The target is a bacterial nucleotidyltransferase domain-containing protein. Its site combines a helical face running from R81 to E93, a strand bearing D101 and L104, and a loop at T107 to G109, with P110 and F145 nearby.

Target sequence: MGWSRRSFTRRRPLRKVSTLFPLRVLHPEEVDGLVEALAERCRSLPVVLLYLHGAYAKGTQGVLSDLDLAVLLEPCKGRDRHVWVDVASALEEVCGRDDVDLVLLNTAGPIITDRVVRQGRLVYAASEKDRIVFEEAAIKKALDFRFFSKVYDDALFRQLREGRFLD

The starting design is a 74-residue minibinder whose helix 2 supplies most of the interface.

Starting binder: SKLTEEQKEELKKAAIKKQAHYREQIEEAEENGSPFADDLIENYELRLLVIVKRFKKKGINMTVEELEEEVSKQ

Modelled complex:
Amino acid sequence: MGWSRRSFTRRRPLRKVSTLFPLRVLHPEEVDGLVEALAERCRSLPVVLLYLHGAYAKGTQGVLSDLDLAVLLEPCKGRDRHVWVDVASALEEVCGRDDVDLVLLNTAGPIITDRVVRQGRLVYAASEKDRIVFEEAAIKKALDFRFFSKVYDDALFRQLREGRFLD
Amino acid sequence: SKLTEEQKEELKKAAIKKQAHYREQIEEAEENGSPFADDLIENYELRLLVIVKRFKKKGINMTVEELEEEVSKQ
Repeated sequence: MGWSRRSFTRRRPLRKVSTLFPLRVLHPEEVDGLVEALAERCRSLPVVLLYLHGAYAKGTQGVLSDLDLAVLLEPCKGRDRHVWVDVASALEEVCGRDDVDLVLLNTAGPIITDRVVRQGRLVYAASEKDRIVFEEAAIKKALDFRFFSKVYDDALFRQLREGRFLD
Repeated sequence: SKLTEEQKEELKKAAIKKQAHYREQIEEAEENGSPFADDLIENYELRLLVIVKRFKKKGINMTVEELEEEVSKQ
């Protein structure tokens, strides 16, 4: 039983890398360096919070994983499309990759906001108070959404049981 | 930093496919009467702007309207 993944991998011939689109997974040390660079860049942008989320935040990234970022802008900037595009472009430039996906938390729905807060990695906060206020509001918003969804689902289930909705 | 035409097509396809998943989320939210559908639409439109700017930097000239048309075909 001497099979080893390292031994098998070392025996594979080198294959030509695809010229269509380079696929390179960032390893944990490279992610840490990127996080530091992103945090430094945020200091010159109207960013209140920046999270890394998705596969890279969980350490489960593969060759098809996007680099997922979630951004909270200053309240007065949260609906300014020019500010958002400029901020997003600046953060993409730091990443230096074509697989960056950015979400604006100022107008994100409760599901993705809750996922980002609970499962994401905080990269930058303008202040600890701003982070705490946002995360508490995100939890409350997610709880309110679940209560609304339960009431809606219960009403729909009652209609189905009584035959009125489908009839 | 200059992409071949083939690389530009692959970048477009990847971005369009990802944006189409967000479009599906909106459609589901509207069908289900979700109170968050308008916020999802706003986020979706903002994402289109970021994609178009990224494309321009890479030499892909595509308007927001052209991008949305390609996404809607998915």

Every structure here is modelled, and every effect is computed from those models rather than measured. Each mutant is built on and compared with the incumbent, the best design so far. Swaps always refer to binder residues.

## Mutant 1: S34D

Benchmarked against the starting design, S34D ranks higher for predicted binding. In the loop between the binder's helices, serine only grazes target F145, whereas aspartate rests against it. The binder also repositions, so the benefit may extend beyond this contact. D34 is carried forward.

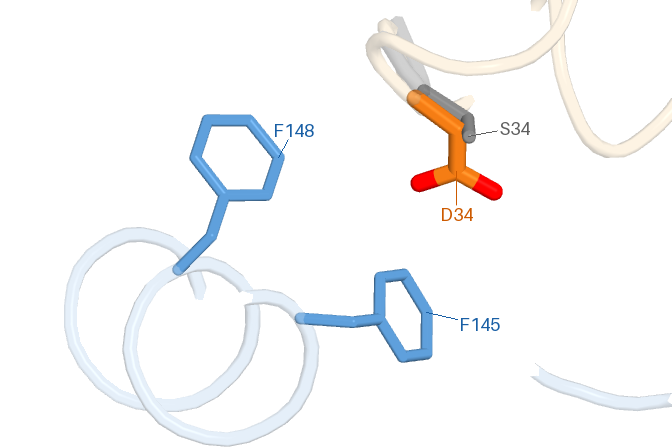
S34D near target F145 and F148, with the old side chain gray, the new one orange and target residues blue. The close-ups each come from a single predicted structure, whose polar contacts are dashed; only those that persist from model to model count as bonds in the text.

## Mutant 2: D34E and F36A

With D34E and F36A, the binder is expected to bind less strongly. Both lie in the loop. E34 leaves target F145, and A36 merely brushes target G109 and P110, where phenylalanine lay against P110 and F145. Lost packing is a plausible cause, though neither swap is isolated.

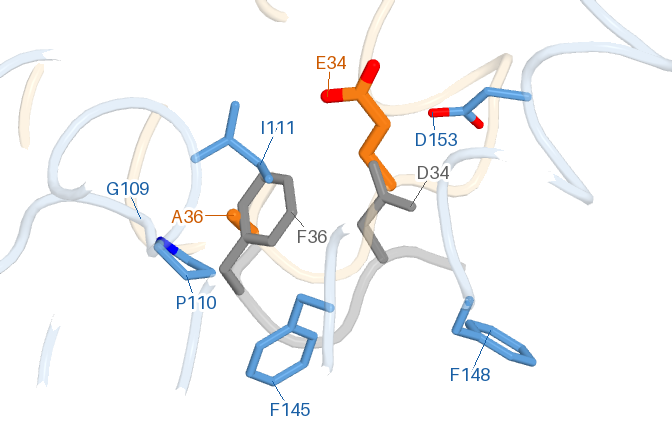
F36A and D34E with target G109, P110, I111, F145, F148 and D153.

## Mutant 3: D39W

What D39W does to predicted binding is weaken it. On helix 2, aspartate forms a salt bridge with target R79 and touches T107. Tryptophan instead meets target V103, A108 and I112 and hydrogen-bonds to the T107 backbone. The binder shifts, and its Y22 loses a hydrogen bond to target D101. The new packing apparently fails to repay these losses.

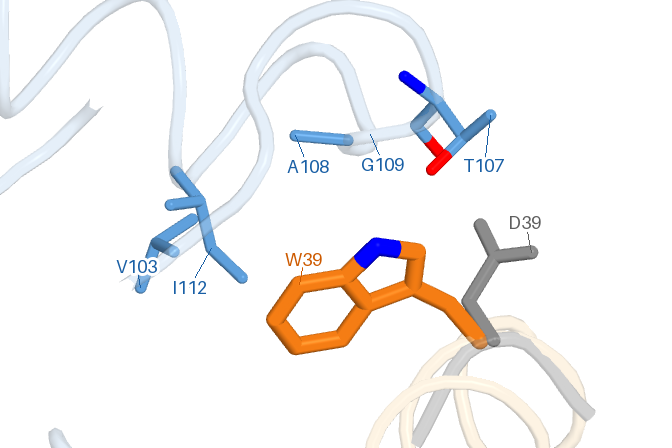
D39W with target V103, T107, A108, G109 and I112, the old binder overlaid on the new pose.

## Mutant 4: A14I and K58E

Next to the incumbent, the mutant with A14I and K58E binds far worse in the prediction. A14, on helix 1, has no stable target contact, while K58, on helix 2, pairs with target D98. Glutamate could turn that attraction into repulsion, but the model cannot place this mutant reliably, and either swap may contribute.

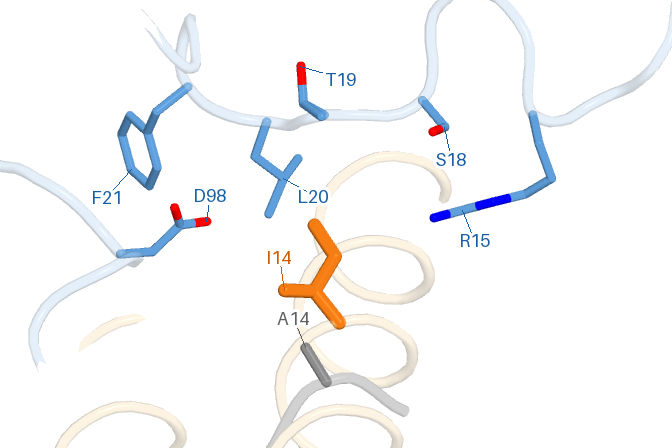
A14I with target R15, S18, T19, L20, F21 and D98.

## Mutant 5: K58Y

For K58Y, the computed verdict is a large loss. Again no dependable binding arrangement emerges. This time position 58 changes alone, which suggests that its positive charge, paired with target D98, helps anchor the binder.

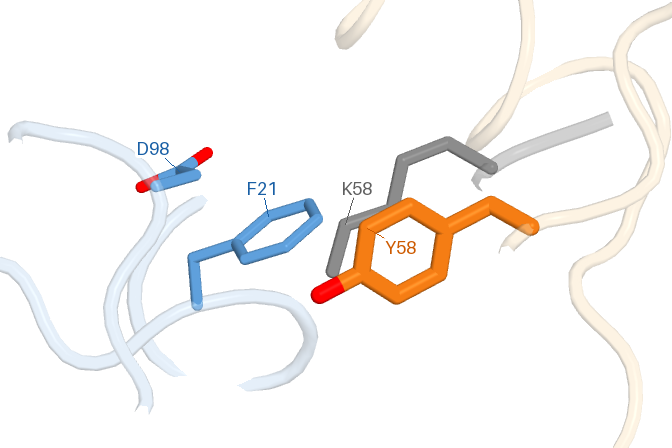
K58Y with target F21 and D98.

## Mutant 6: Q7N and R54A

The mutant carrying Q7N and R54A ranks far below the incumbent for predicted binding. Q7, on helix 1, only skims target L20. R54, on helix 2, forms a salt bridge with target E92 and a hydrogen bond to the V100 backbone, which alanine's side chain cannot do. R54A is the likelier culprit, but the swaps come together and the mutant's placement is uncertain.

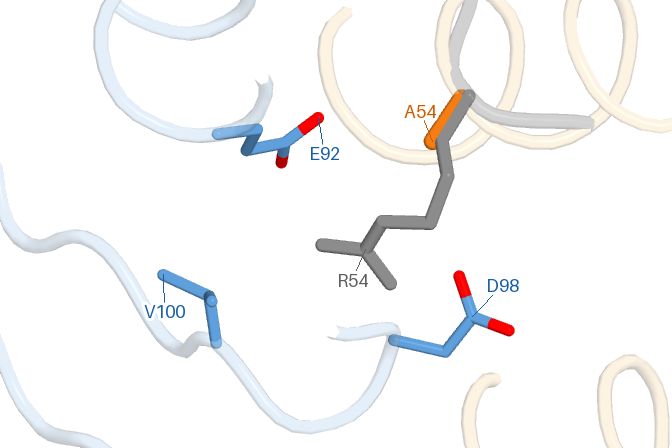
R54A with target E92, D98 and V100, the mutant overlaid on the earlier design's pose.

## Mutant 7: E30I

Given E30I, the binder is expected to bind much more strongly. Neither residue at this helix 1 position holds a steady target contact. The binder resettles, bringing its Y22 against target I112 and its K58 against D98 while giving up packing elsewhere. The effect seems indirect, and the contacts do not explain its size. I30 joins the incumbent.

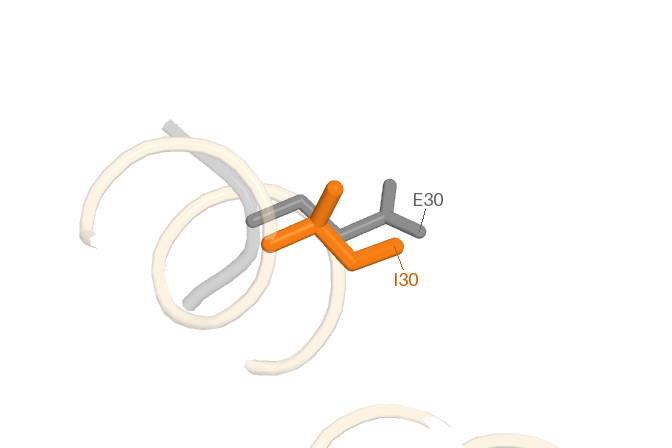
E30I, with no target residue close enough to draw.

## Mutant 8: Y22R

Y22R sharply weakens predicted binding. Tyrosine on helix 1 leans on target I112, whereas arginine forms salt bridges with target D66 and D101. As the binder moves, its K18 loses a salt bridge to target D68, and its R23 approaches the similarly charged target R11. Arginine may be competing with K18 for the same acidic patch.

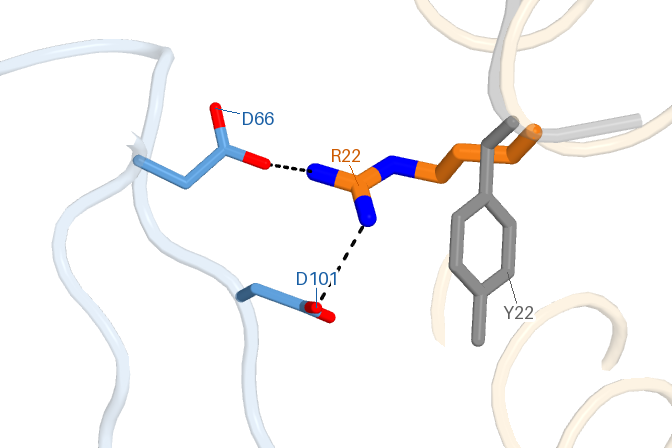
Y22R with target D66 and D101, the old binder overlaid on the new pose.

## Mutant 9: Y22K and D34S

The mutant with Y22K and D34S is modelled to bind far worse than the incumbent. Lysine likewise abandons target I112 for D66 and D101, with the same disturbance of binder K18 and R23. Position 34 trades a faint touch on target F145 for one on R5. Reverting to serine may contribute, but the repeated pattern points to positive charge at 22.

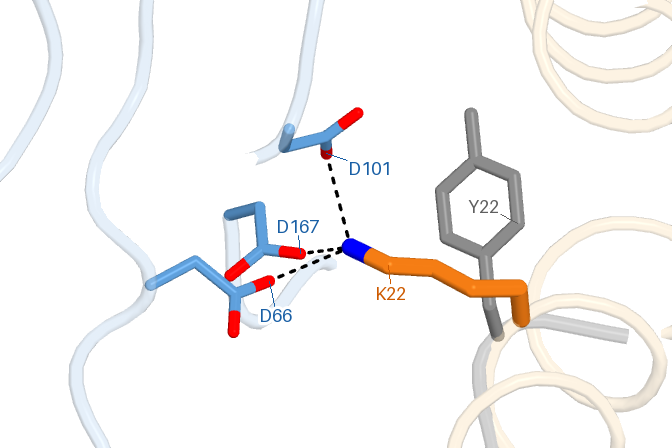
Y22K with target D66, D101 and D167, the old binder overlaid on the new pose.

## Mutant 10: N43Q and L49M

For N43Q with L49M, the computed verdict is a gain. Both sit on helix 2. Glutamine keeps asparagine's hydrogen bonds to target T107 and the L104 backbone, but drops the T107 backbone bond and packing. Flexible methionine retains leucine's contact with target R81 and also reaches V85, while binder E42 gains a salt bridge to R81. Credit cannot be divided, and both swaps are kept.

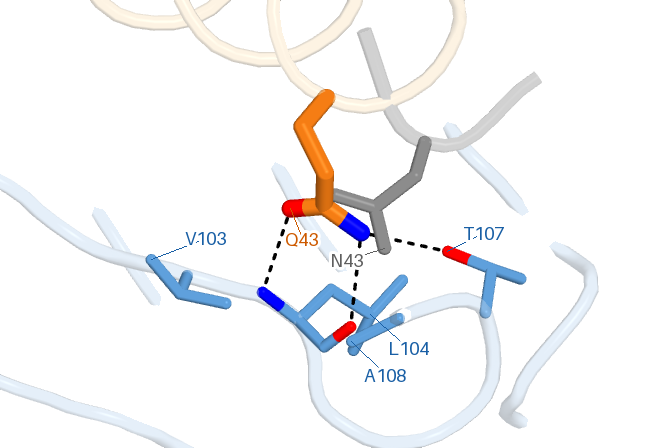
N43Q with target V103, L104, T107 and A108.

## Mutant 11: L46F

Against the incumbent, L46F ranks far lower for predicted binding. On helix 2, both side chains nestle against target R81, W84 and L104. However, binder E42 loses its salt bridge to R81, and binder D39 leaves target G109. The rigid ring may fit poorly here, although the contacts explain so large a drop only partly.

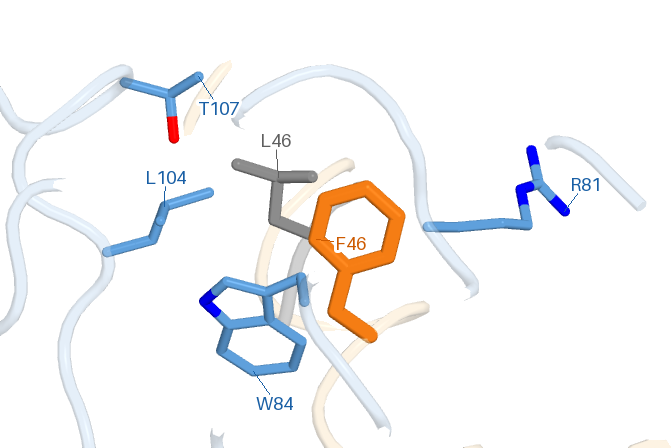
L46F with target R81, W84, L104 and T107.

## Mutant 12: I26V

With I26V, the binder should bind about as strongly, according to the model. Neither side chain at this helix 1 position engages the target consistently, so trimming a methyl group seems to matter little. The incumbent keeps I26.

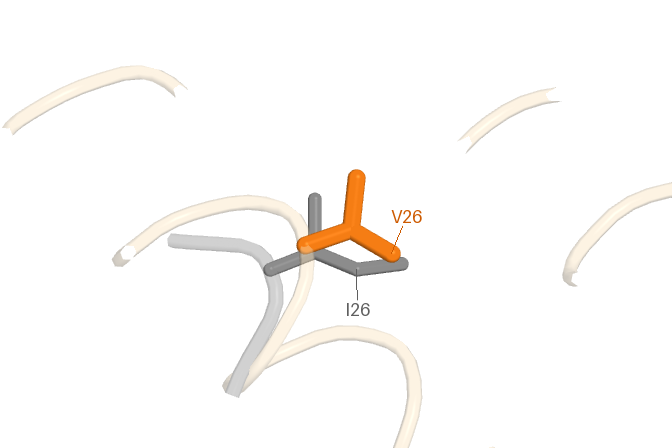
I26V, with no target residue within drawing range.

## Mutant 13: D39N and E45I

Together, D39N and E45I strengthen predicted binding. Both are on helix 2. Aspartate touches target G109, and asparagine adds packing on A108 and a hydrogen bond to the T107 backbone, which its amide can donate. Binder Q43 also gains contacts with this loop. I45 surrenders a salt bridge to target R81 and hardly reaches it. The closer loop fit may outweigh that loss, though neither swap is tested alone. Both are carried forward.

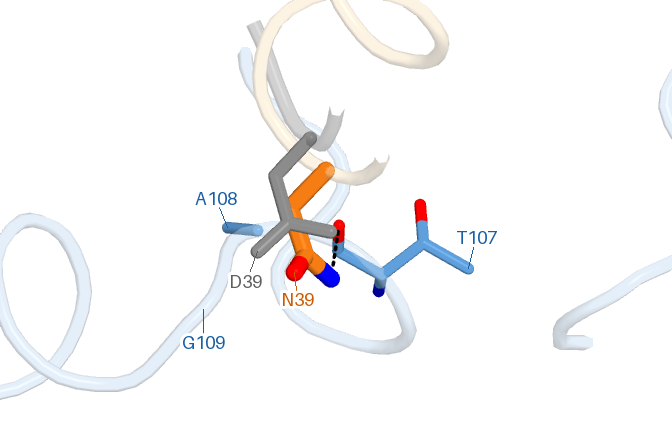
D39N with target T107, A108 and G109.

## Mutant 14: F36Y

Next to the incumbent, F36Y is predicted to bind about equally well. Either ring in this loop position lies against target P110 and F145, and the added hydroxyl finds no evident partner. F36 stays.

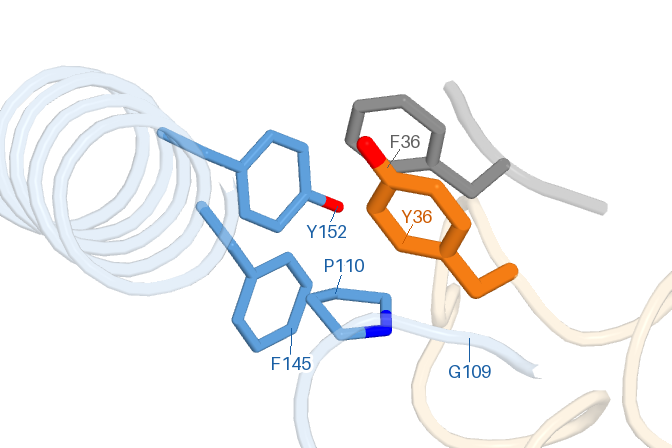
F36Y with target G109, P110, F145 and Y152.

## Mutant 15: Q43I

The computed verdict on Q43I is a large loss. Glutamine on helix 2 hydrogen-bonds to target T107 and the backbones of L104 and T107, and touches A108. Isoleucine's nonpolar side chain only grazes target L102 and L104. The binder shifts, and its N39 loses packing on target A108 and G109, suggesting that the amide at 43 steadies this whole region.

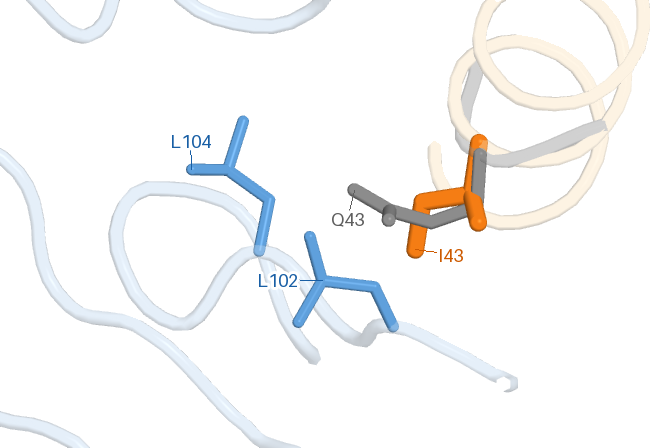
Q43I with target L102 and L104, the old binder overlaid on the new pose.

## Mutant 16: K53E and K58R

The mutant with K53E and K58R ranks about level with the incumbent for predicted binding. On helix 2, E53 still touches target V85 but loses lysine's contact with S89 and salt bridge to D86. R58 preserves the salt bridge to target D98, consistent with charge mattering there. Opposing effects could be cancelling, and neither swap is kept.

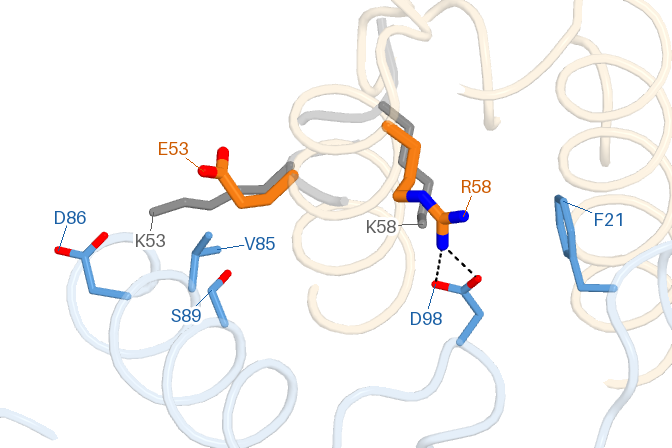
K53E and K58R with target F21, V85, D86, S89 and D98.

## Mutant 17: E10Q and N39Y

With E10Q and N39Y, binding is expected to stay about as strong. Position 10, on helix 1, loses a faint contact with target L20. Y39 gives up the hydrogen bond to the target T107 backbone but covers A108, G109 and P110. Packing may compensate, so bulk alone seems not to explain tryptophan's earlier result. The incumbent stands.

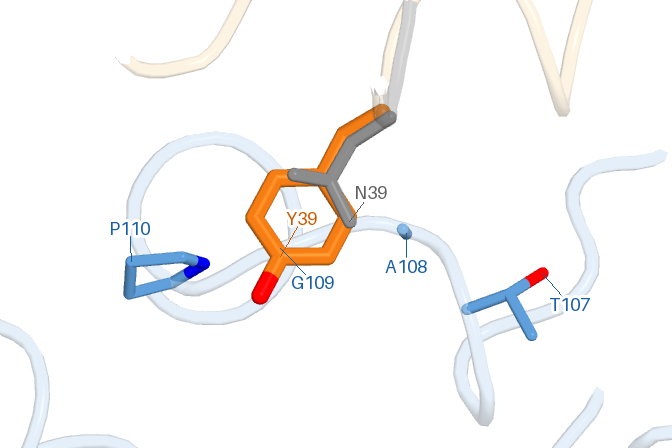
N39Y with target T107, A108, G109 and P110, the old binder overlaid on the new pose.

## The final design

The overall best is mutant 13, carrying E30I, S34D, D39N, N43Q, E45I and L49M. Its predicted binding is far better than the starting design's, and its interface is modelled with confidence.

Final binder: SKLTEEQKEELKKAAIKKQAHYREQIEEAIENGDPFADNLIEQYILRLMVIVKRFKKKGINMTVEELEEEVSKQ

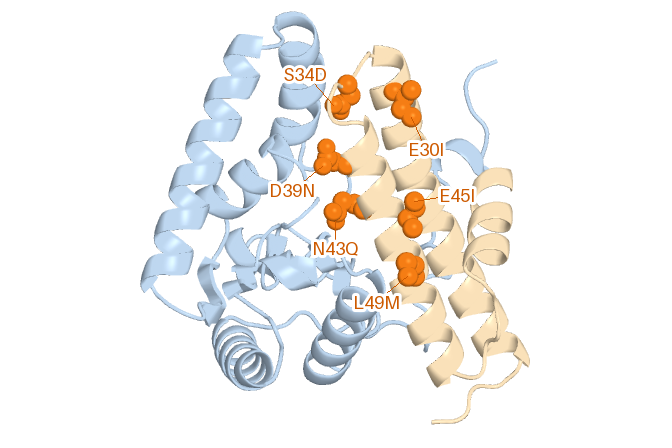
The final complex, with the target pale blue, the binder pale orange and side chains that differ from the start as orange spheres.

## What this target asks of a binder

The predictions favor an interface centered on helix 2, with leucine at 46 against target R81, W84 and L104, flanked by nonpolar M49 and V50. They favor an amide at 43 to hydrogen-bond with target L104 and T107, asparagine or tyrosine at 39 against A108 and G109, and an aromatic ring at 36 over P110 and F145. Positive charge is favored at 58, facing target D98, and probably at 54, facing E92. Outside helix 2, isoleucine at 30 and aspartate at 34 also help in the models.

The predictions disfavor positive charge at 22, tryptophan at 39, isoleucine at 43, phenylalanine at 46 and loss of the charge at 58. An added salt bridge or larger side chain can cost more than it brings when neighboring contacts are disturbed.